The target was a hydrogenase from an Anaerolineae bacterium, possibly a single domain of it.

Target sequence: MILIIAYGNTLREDDGAGLVLAAKLESLLRRFAIDVHRVEVQQLLPELAAEIAGHQPDGVVFVDTRVAIAYDEAVSVQPVPVDSNSSPSLGHQLTPATVLTYTGALFDAVEQPAWLVTVPGWQFGFGEDLSTNSEKAIFHALNDSKSQLQQLVDAVRQLSTNRHNGVP

Starting minibinder sequence: MSKSKFGNMKNINPEKVLEMAEQGANPEFGIALLSVILAFILTAEDVSDEDREEKVAALEDVLEKLKELAQ

Predicted complex (target, then binder):
């Protein structure tokens, strides 16, 4: 099972872009017969550590909006490190890494891979509509076979295959 | 998903959450997390009365200390 944690405010234009991408990513992964659970929140919460531990996912995908500077920024994917040594320095802000650190500290071991997907956003006014640029970035990520998002999809498909073969 | 899928509830370490707060982590994050875990343990059906009582005591002790740090 893959856990998708998407966060942002759908009433602040592009701040909802991560939620939009996460829903489409969920649908895409399900077409590959991958078991997916998607959680939507306005912001990261420490209680999500219990959600992660409770599901015991094979992988965790965090999806957020990034403030874009350049006109042509793309959806990016980066790994989220899991701190097996209980480093507390990440606890000042609640980030994907901090959530995983709480999960590892409280439940003793978190060994699943995790990623942070960020959708570029340009407009953050009141409204539910995404900017044209954010919509284009999402479309490109889902449809370009060489996108970072498609590389994540390939990695997630390998996790599903390894789970069936009993690889830890 | 199984109803009892906090299968690691026998292996919780609330004191490590306290250690994080003592080393500079925001204690309210630990309070929120451990409060959810406490509520789950109070209602879990696959935990013995003795094990529940032990875990509740440990969680409440750490929660009290985190609340002192948060003031």
């Amino acid at each position: 099972m893959i856990l998708i944690i998407a966060y942002g405010n759908t009433l602040r234009e592009d701040d909802g872009a991560g939620l939009v991408l996460a829903a489409k990513l969920e649908s895409l992964l399900r077409r590959f017969a991958i078991d997916v659970h998607r959680v939507e929140v306005q912001q990261l919460l420490p209680e999500l550590a219990a959600e992660i531990a409770g599901h015991q996912p094979d992988g965790v995908v965090f999806v957020d909006t990034r403030v874009a500077i350049a006109y042509d920024e793309a959806v990016s994917v980066q790994p989220v490190p899991v701190d097996s040594n209980s480093s507390p320095s990440l606890g000042h802000q609640l980030t994907p890494a901090t959530v995983l650190t709480y999960t590892g500290a409280l439940f003793d071991a978190v060994e699943q891979p995790a990623w942070l997907v960020t959708v570029p956003g340009w407009q953050f006014g009141f409204g539910e509509d995404l900017s044209t640029n954010s919509e284009k970035a999402i479309f490109h990520a889902l449809n370009d076979s060489k996108s970072q998002l498609q590389q994540l999809v390939d990695a997630v498909r390998q996790l599903s295959t390894n789970r069936h073969n009993g690889v830890p | 998903m199984s109803k009892s899928k906090f299968g690691n509830m026998k292996n919780i370490n609330p004191e490590k959450v306290l250690e994080m707060a003592e080393q500079g982590a925001n204690p309210e994050f630990g309070i929120a997390l451990l409060s959810v875990i406490l509520a789950f343990i109070l209602t879990a059906e696959d935990v013995s009365d003795e094990d529940r009582e032990e875990k509740v005591a440990a969680l409440e002790d750490v929660l009290e200390k985190l609340k002192e740090l948060a003031q």

All structures and binding outcomes here were predicted by computation, and none was measured.

## Candidate 1

Swapping binder asparagine 13 to glutamine, lysine 16 to arginine, leucine 33 to tyrosine and leucine 34 to phenylalanine was predicted to impair binding severely. No reliable pose emerged. Both helix 2 leucines had rested against target Leu106, where bulky rings may not have fitted. The starting design remained the parent sequence.

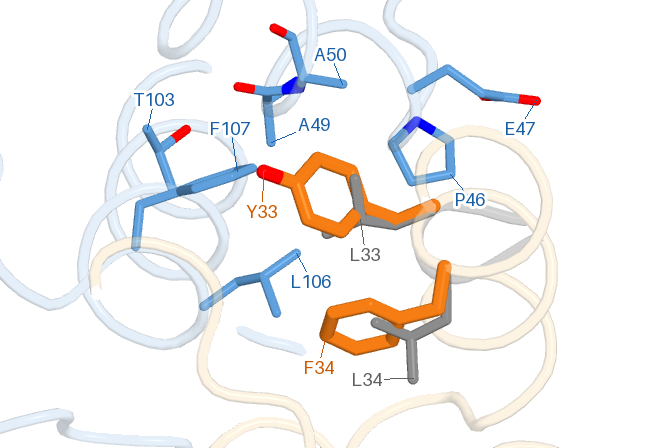
Leucine 33 to tyrosine and leucine 34 to phenylalanine, overlaid on the earlier pose near target Pro46 and Leu106 (old side chains gray, new orange, target blue). Throughout, dashed lines are the polar contacts of just the one model drawn; only those that persist from model to model count as bonds in the text.

## Candidate 2

Phenylalanine 6 to lysine, isoleucine 12 to lysine, alanine 32 to isoleucine and valine 36 to aspartate gave a predicted loss. The lysines gave up packing against target Ala50 and Phe107, and Asp36 put negative charge beside target Glu47. These costs probably outweighed the closer contact of Ile32.

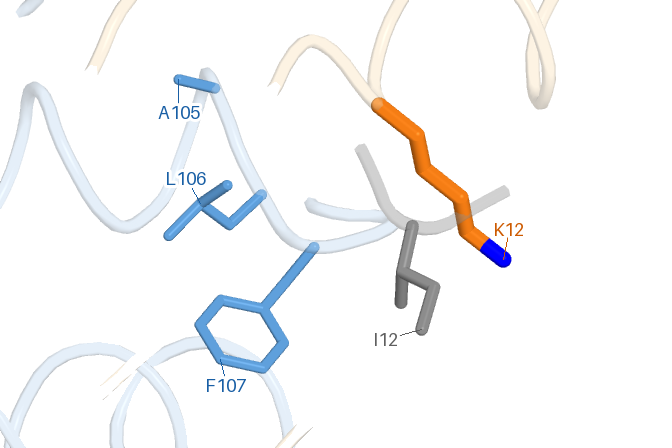
Isoleucine 12 to lysine, near target Leu106 and Phe107.

## Candidate 3

Serine 2 to phenylalanine, methionine 9 to leucine, alanine 25 to tyrosine and aspartate 49 to glutamate were predicted to improve binding. In the binder's loops, Leu9 packed against target Phe107, which methionine had only grazed, and Tyr25 reached target Thr98. Positions 2 and 49 made no lasting contact, so the added packing was the likelier cause. This became the parent sequence.

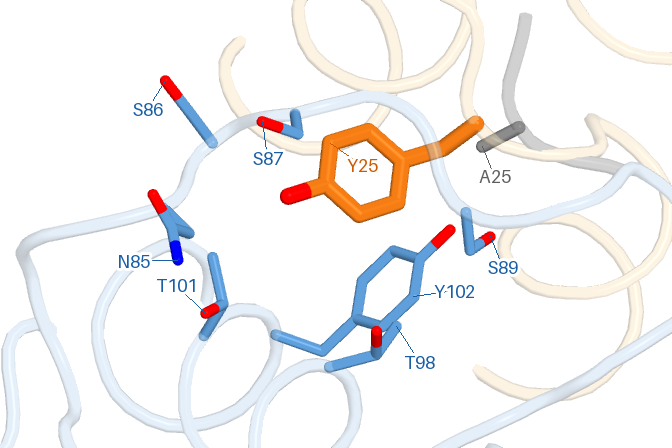
Alanine 25 to tyrosine, near target Thr98 and Tyr102.

## Candidate 4

Lysine 5 to leucine, leucine 9 to methionine, asparagine 13 to glycine and phenylalanine 29 to aspartate brought a predicted loss. Leu5 met target Phe107 as Met9 left it, and Gly13 kept the backbone hydrogen bond to target Leu106. On helix 2, Asp29 lost target Gln93 and Leu94, suggesting that a short, charged group replaced the ring poorly.

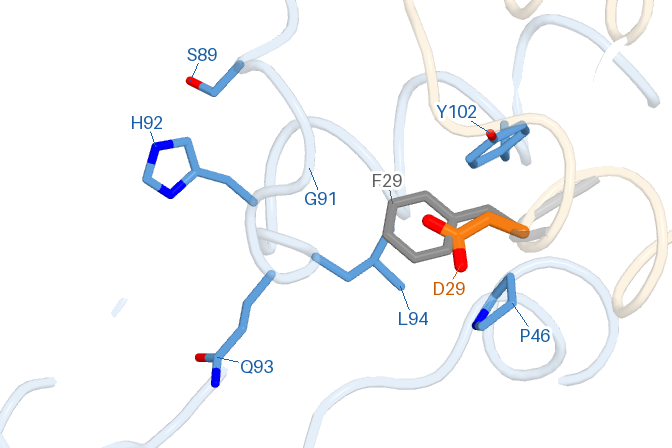
Phenylalanine 29 to aspartate, near target Pro46, Leu94 and Tyr102.

## Candidate 5

With lysine 5 to phenylalanine, leucine 9 to methionine, isoleucine 37 to valine and valine 47 to isoleucine, the predicted loss was large. Val37 loosened its contact with target Phe107, but Met9 still packed there and Phe5 gained target Ala50 and Gly54. The contacts did not explain so steep a drop.

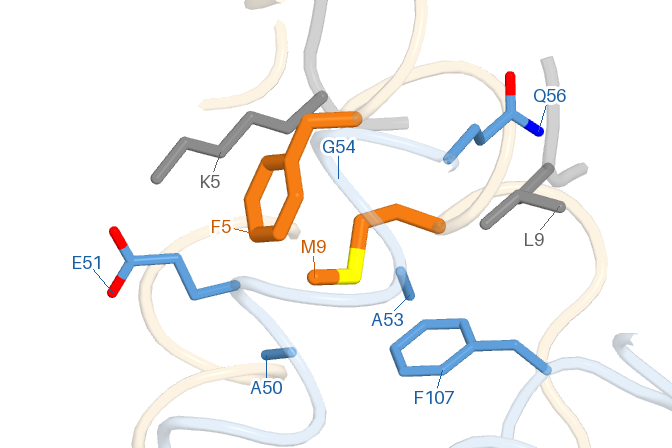
Lysine 5 to phenylalanine and leucine 9 to methionine, near target Gly54 and Phe107.

## Candidate 6

Phenylalanine 6 to tryptophan, asparagine 13 to glutamine, asparagine 26 to tyrosine and phenylalanine 29 to glutamine left predicted binding about unchanged. Gln29 retained most of the ring's partners and hydrogen-bonded to target Tyr102, while Tyr26 settled against target Gly91 and His92. These additions may have offset the missing ring. The parent sequence was kept.

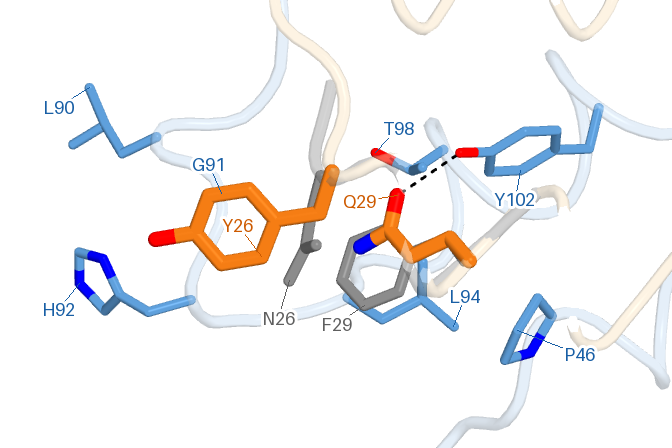
Phenylalanine 29 to glutamine and asparagine 26 to tyrosine, near target His92 and Tyr102.

## Candidate 7

Asparagine 13 to tyrosine, phenylalanine 29 to lysine, glycine 30 to lysine and alanine 32 to aspartate were predicted to impair binding greatly. The binder could not be placed with confidence. Three new charges sat where helix 2 had faced target Pro46, Glu47 and Tyr102, and burying them was probably costly.

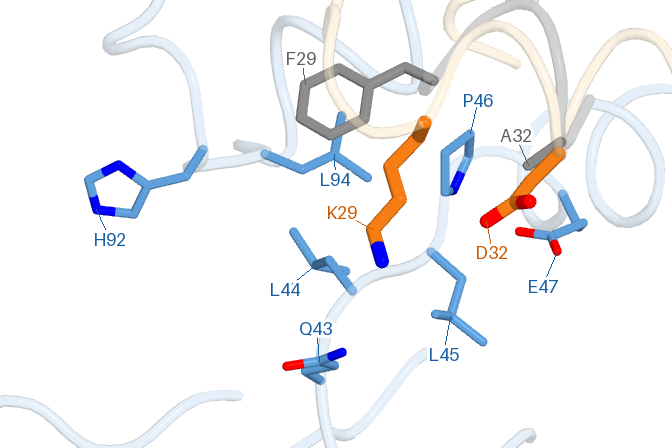
Phenylalanine 29 to lysine and alanine 32 to aspartate, overlaid on the earlier pose near target Pro46 and Glu47.

## Candidate 8

Asparagine 8 to arginine, valine 36 to serine, isoleucine 37 to valine and phenylalanine 40 to methionine yielded a predicted gain. Arg8 hydrogen-bonded to the target's Gly54 backbone, whereas asparagine had bonded to target Gln56. Flexible Met40 reached target Ala50, small polar Ser36 stayed against target Glu47, and binder Asn26 gained a backbone hydrogen bond with target Gly91. Together these may have outweighed Val37's lighter contact with target Phe107. All four swaps entered the parent sequence.

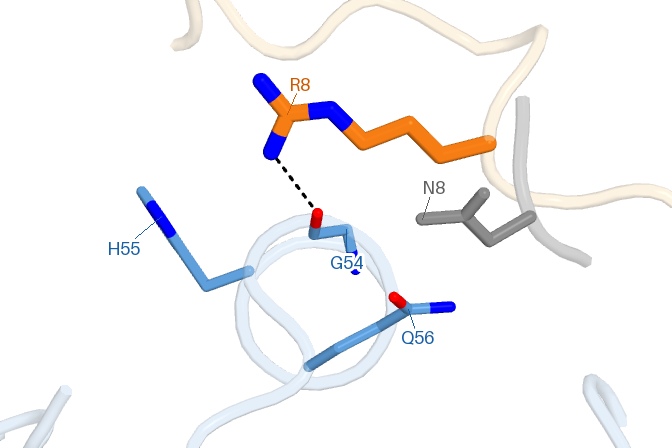
Asparagine 8 to arginine, near target Gly54 and Gln56.

## Candidate 9

Arginine 8 to glycine, leucine 9 to lysine, phenylalanine 29 to aspartate and valine 37 to glycine produced a large predicted loss. Positions 8 and 9 let go of target Gly54 and Phe107, while Asp29 lost target His92, Gln93 and Leu94. Weakening two separate patches probably compounded the damage.

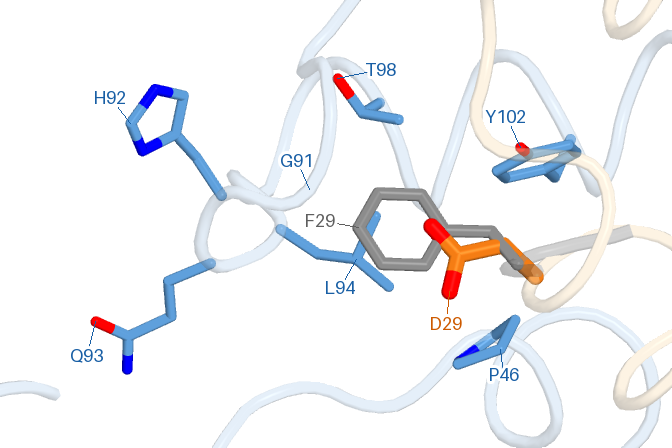
Phenylalanine 29 to aspartate, near target His92, Gln93 and Leu94.

## Candidate 10

Phenylalanine 6 to methionine, arginine 8 to leucine, isoleucine 12 to tyrosine and valine 37 to glycine were predicted to impair binding. Leu8 and Tyr12 both packed against target Phe107, but Arg8's hydrogen bond disappeared and position 37 lost touch. Glycine may also have destabilized helix 2, a cost that extra loop contacts might not repay.

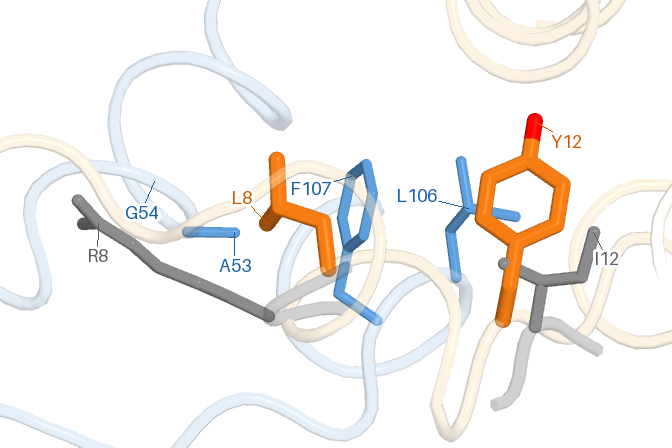
Arginine 8 to leucine and isoleucine 12 to tyrosine near target Gly54 and Phe107, with the old binder overlaid on the new pose.

## Candidate 11

For phenylalanine 2 to leucine, leucine 9 to arginine, lysine 16 to methionine and glycine 30 to tryptophan, the predicted loss was severe. No dependable pose was found. Arg9 replaced a hydrophobic partner of target Phe107, Met16 could not maintain helix 1's salt bridge to target Asp108, and Trp30 may have crowded target Tyr102.

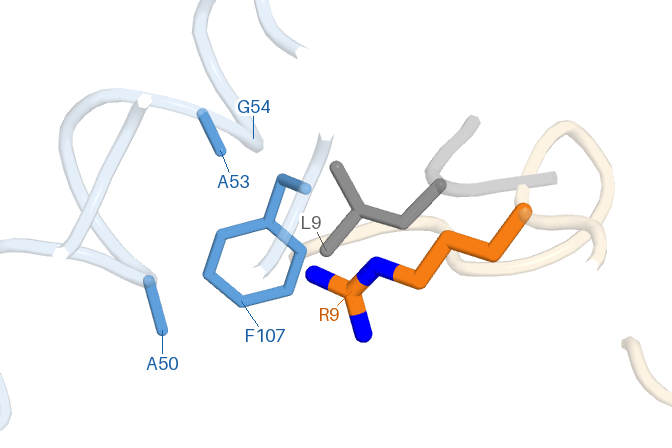
Leucine 9 to arginine, overlaid on the earlier pose near target Ala53 and Phe107.

## Candidate 12

Leucine 9 to glutamate, glycine 30 to alanine, leucine 33 to arginine and leucine 34 to isoleucine were predicted to impair binding sharply. The binder's placement was uncertain. Leu33 had nestled among target Pro46, Ala49, Tyr102 and Leu106, and Leu9 against target Phe107. Such largely nonpolar surfaces probably offered charged replacements little in exchange for shedding water.

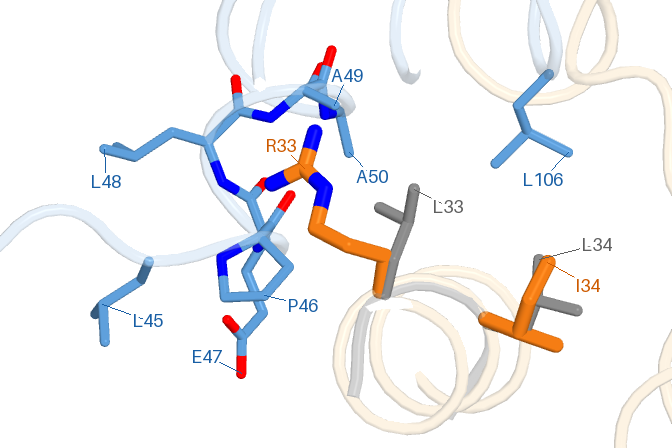
Leucine 33 to arginine and leucine 34 to isoleucine, overlaid on the earlier pose near target Ala49 and Leu106.

## Candidate 13

Serine 4 to threonine, methionine 20 to histidine, asparagine 26 to serine and phenylalanine 29 to asparagine led to a large predicted loss. On helix 1, His20 and Val17 lost target Tyr102, although Ser26 hydrogen-bonded to it. Asn29 no longer reached target His92, Gln93 or Leu94. The polar replacements apparently could not make up for the lost packing.

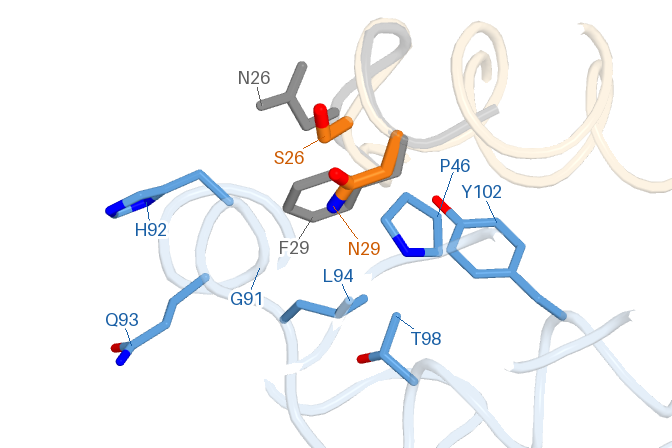
Phenylalanine 29 to asparagine and asparagine 26 to serine, near target Gly91 and Tyr102.

## Candidate 14

A set of arginine 8 to asparagine, tyrosine 25 to methionine, phenylalanine 29 to aspartate and serine 36 to valine was predicted to impair binding. Met25 traded target Gly91 for Tyr102, Asp29 lost target His92 and Gln93, and Asn26's backbone bond disappeared. The hold on this part of the target seemed to loosen.

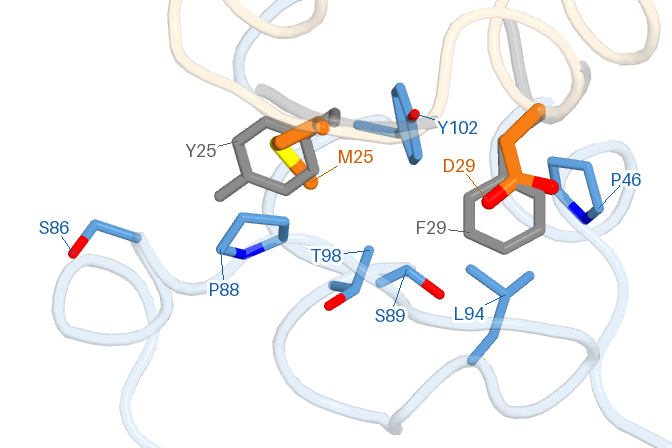
Phenylalanine 29 to aspartate and tyrosine 25 to methionine, near target Thr98 and Tyr102.

## Candidate 15

Serine 4 to arginine, leucine 9 to valine, tyrosine 25 to histidine and phenylalanine 29 to leucine resulted in a predicted loss. Val9 kept target Phe107, but His25 left target Gly91 and Thr98 for Pro88, and Leu29 fell short of target His92 and Gln93. The hydrogen bonds from binder Arg8 and Asn26 also vanished. Hydrophobicity at position 29 seemed insufficient by itself.

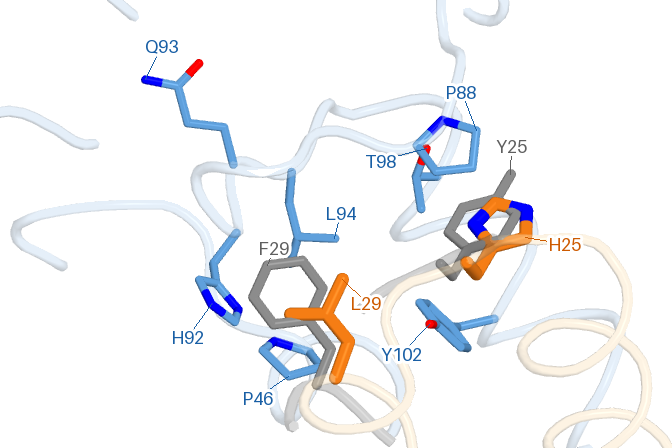
Phenylalanine 29 to leucine and tyrosine 25 to histidine, near target Pro88, His92 and Thr98.

## Candidate 16

Lysine 16 to glutamate, phenylalanine 29 to proline, glycine 30 to alanine and leucine 33 to phenylalanine were predicted to impair binding heavily. The pose shifted, Glu16 forfeited the salt bridge to target Asp108, and Pro29 retained only target Tyr102. Phe33 reached target Leu94 and Val99 but left Leu106, perhaps filling space that Phe29 had vacated.

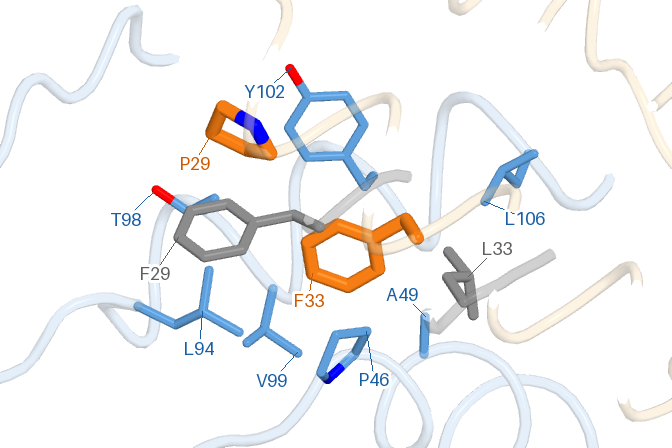
Leucine 33 to phenylalanine and phenylalanine 29 to proline, near target Leu94, Val99 and Leu106.

## Candidate 17

After phenylalanine 2 to leucine, leucine 9 to isoleucine, asparagine 11 to glutamine and phenylalanine 29 to tyrosine, predicted binding held roughly level. Ile9 stayed against target Phe107, while Tyr29 preserved most ring contacts and hydrogen-bonded to the target's Leu94 backbone. Similar chemistry apparently served similarly, and the parent sequence stood.

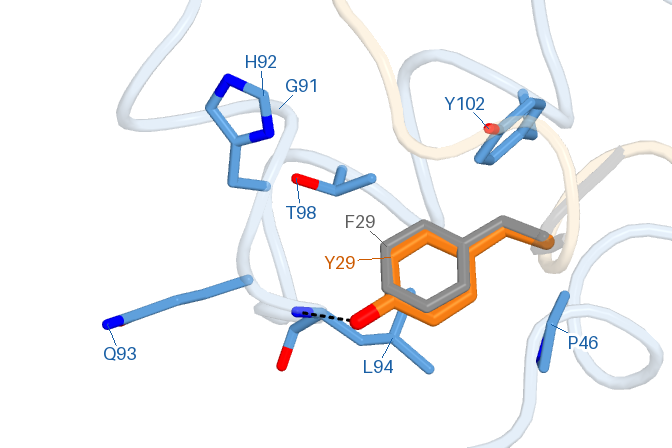
Phenylalanine 29 to tyrosine, near target Pro46, Leu94 and Tyr102.

## What the target favored

Candidate 8 was the best overall, carrying its own swaps and those of candidate 3 for a large predicted gain over the start.

Final sequence: MFKSKFGRLKNINPEKVLEMAEQGYNPEFGIALLSSVLAMILTAEDVSEEDREEKVAALEDVLEKLKELAQ

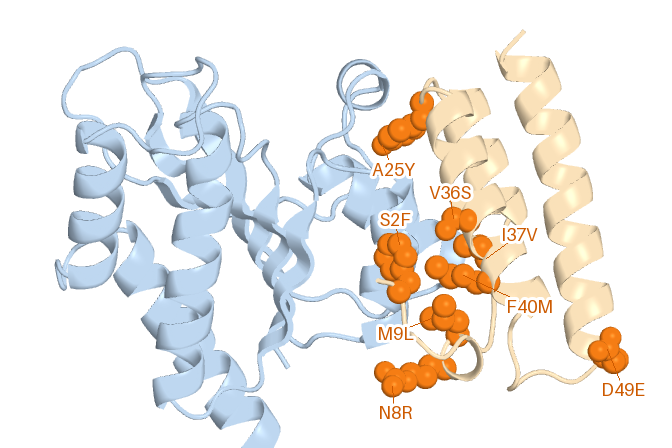
The final complex, with the target pale blue, the binder pale orange and side chains changed from the start as orange spheres.

Because swaps came in groups, preferences at single positions remained inferences. The predictions favored a hydrophobic center, with binder Leu33 and Leu34 against target Leu106, Val17 and Met20 against target Tyr102, and Phe29 spanning target Pro46, Leu94 and Tyr102. Tyrosine or glutamine at 29, each adding a hydrogen bond, appeared tolerable. Target Phe107 suited aliphatic side chains at binder positions 9 and 12.

Around that center, the predictions favored binder Lys16 paired with target Asp108, Tyr25 against target Thr98, Met40 against target Ala50, and an uncharged residue at 36 beside target Glu47. Hydrogen bonds from binder Arg8, Asn13 and Asn26 to the target backbone completed the interface.

The predictions disfavored candidates with charges at binder positions 9, 12, 29 or 33, short side chains at 29, bulky ones at 30, rings at 33, or glycine at 37.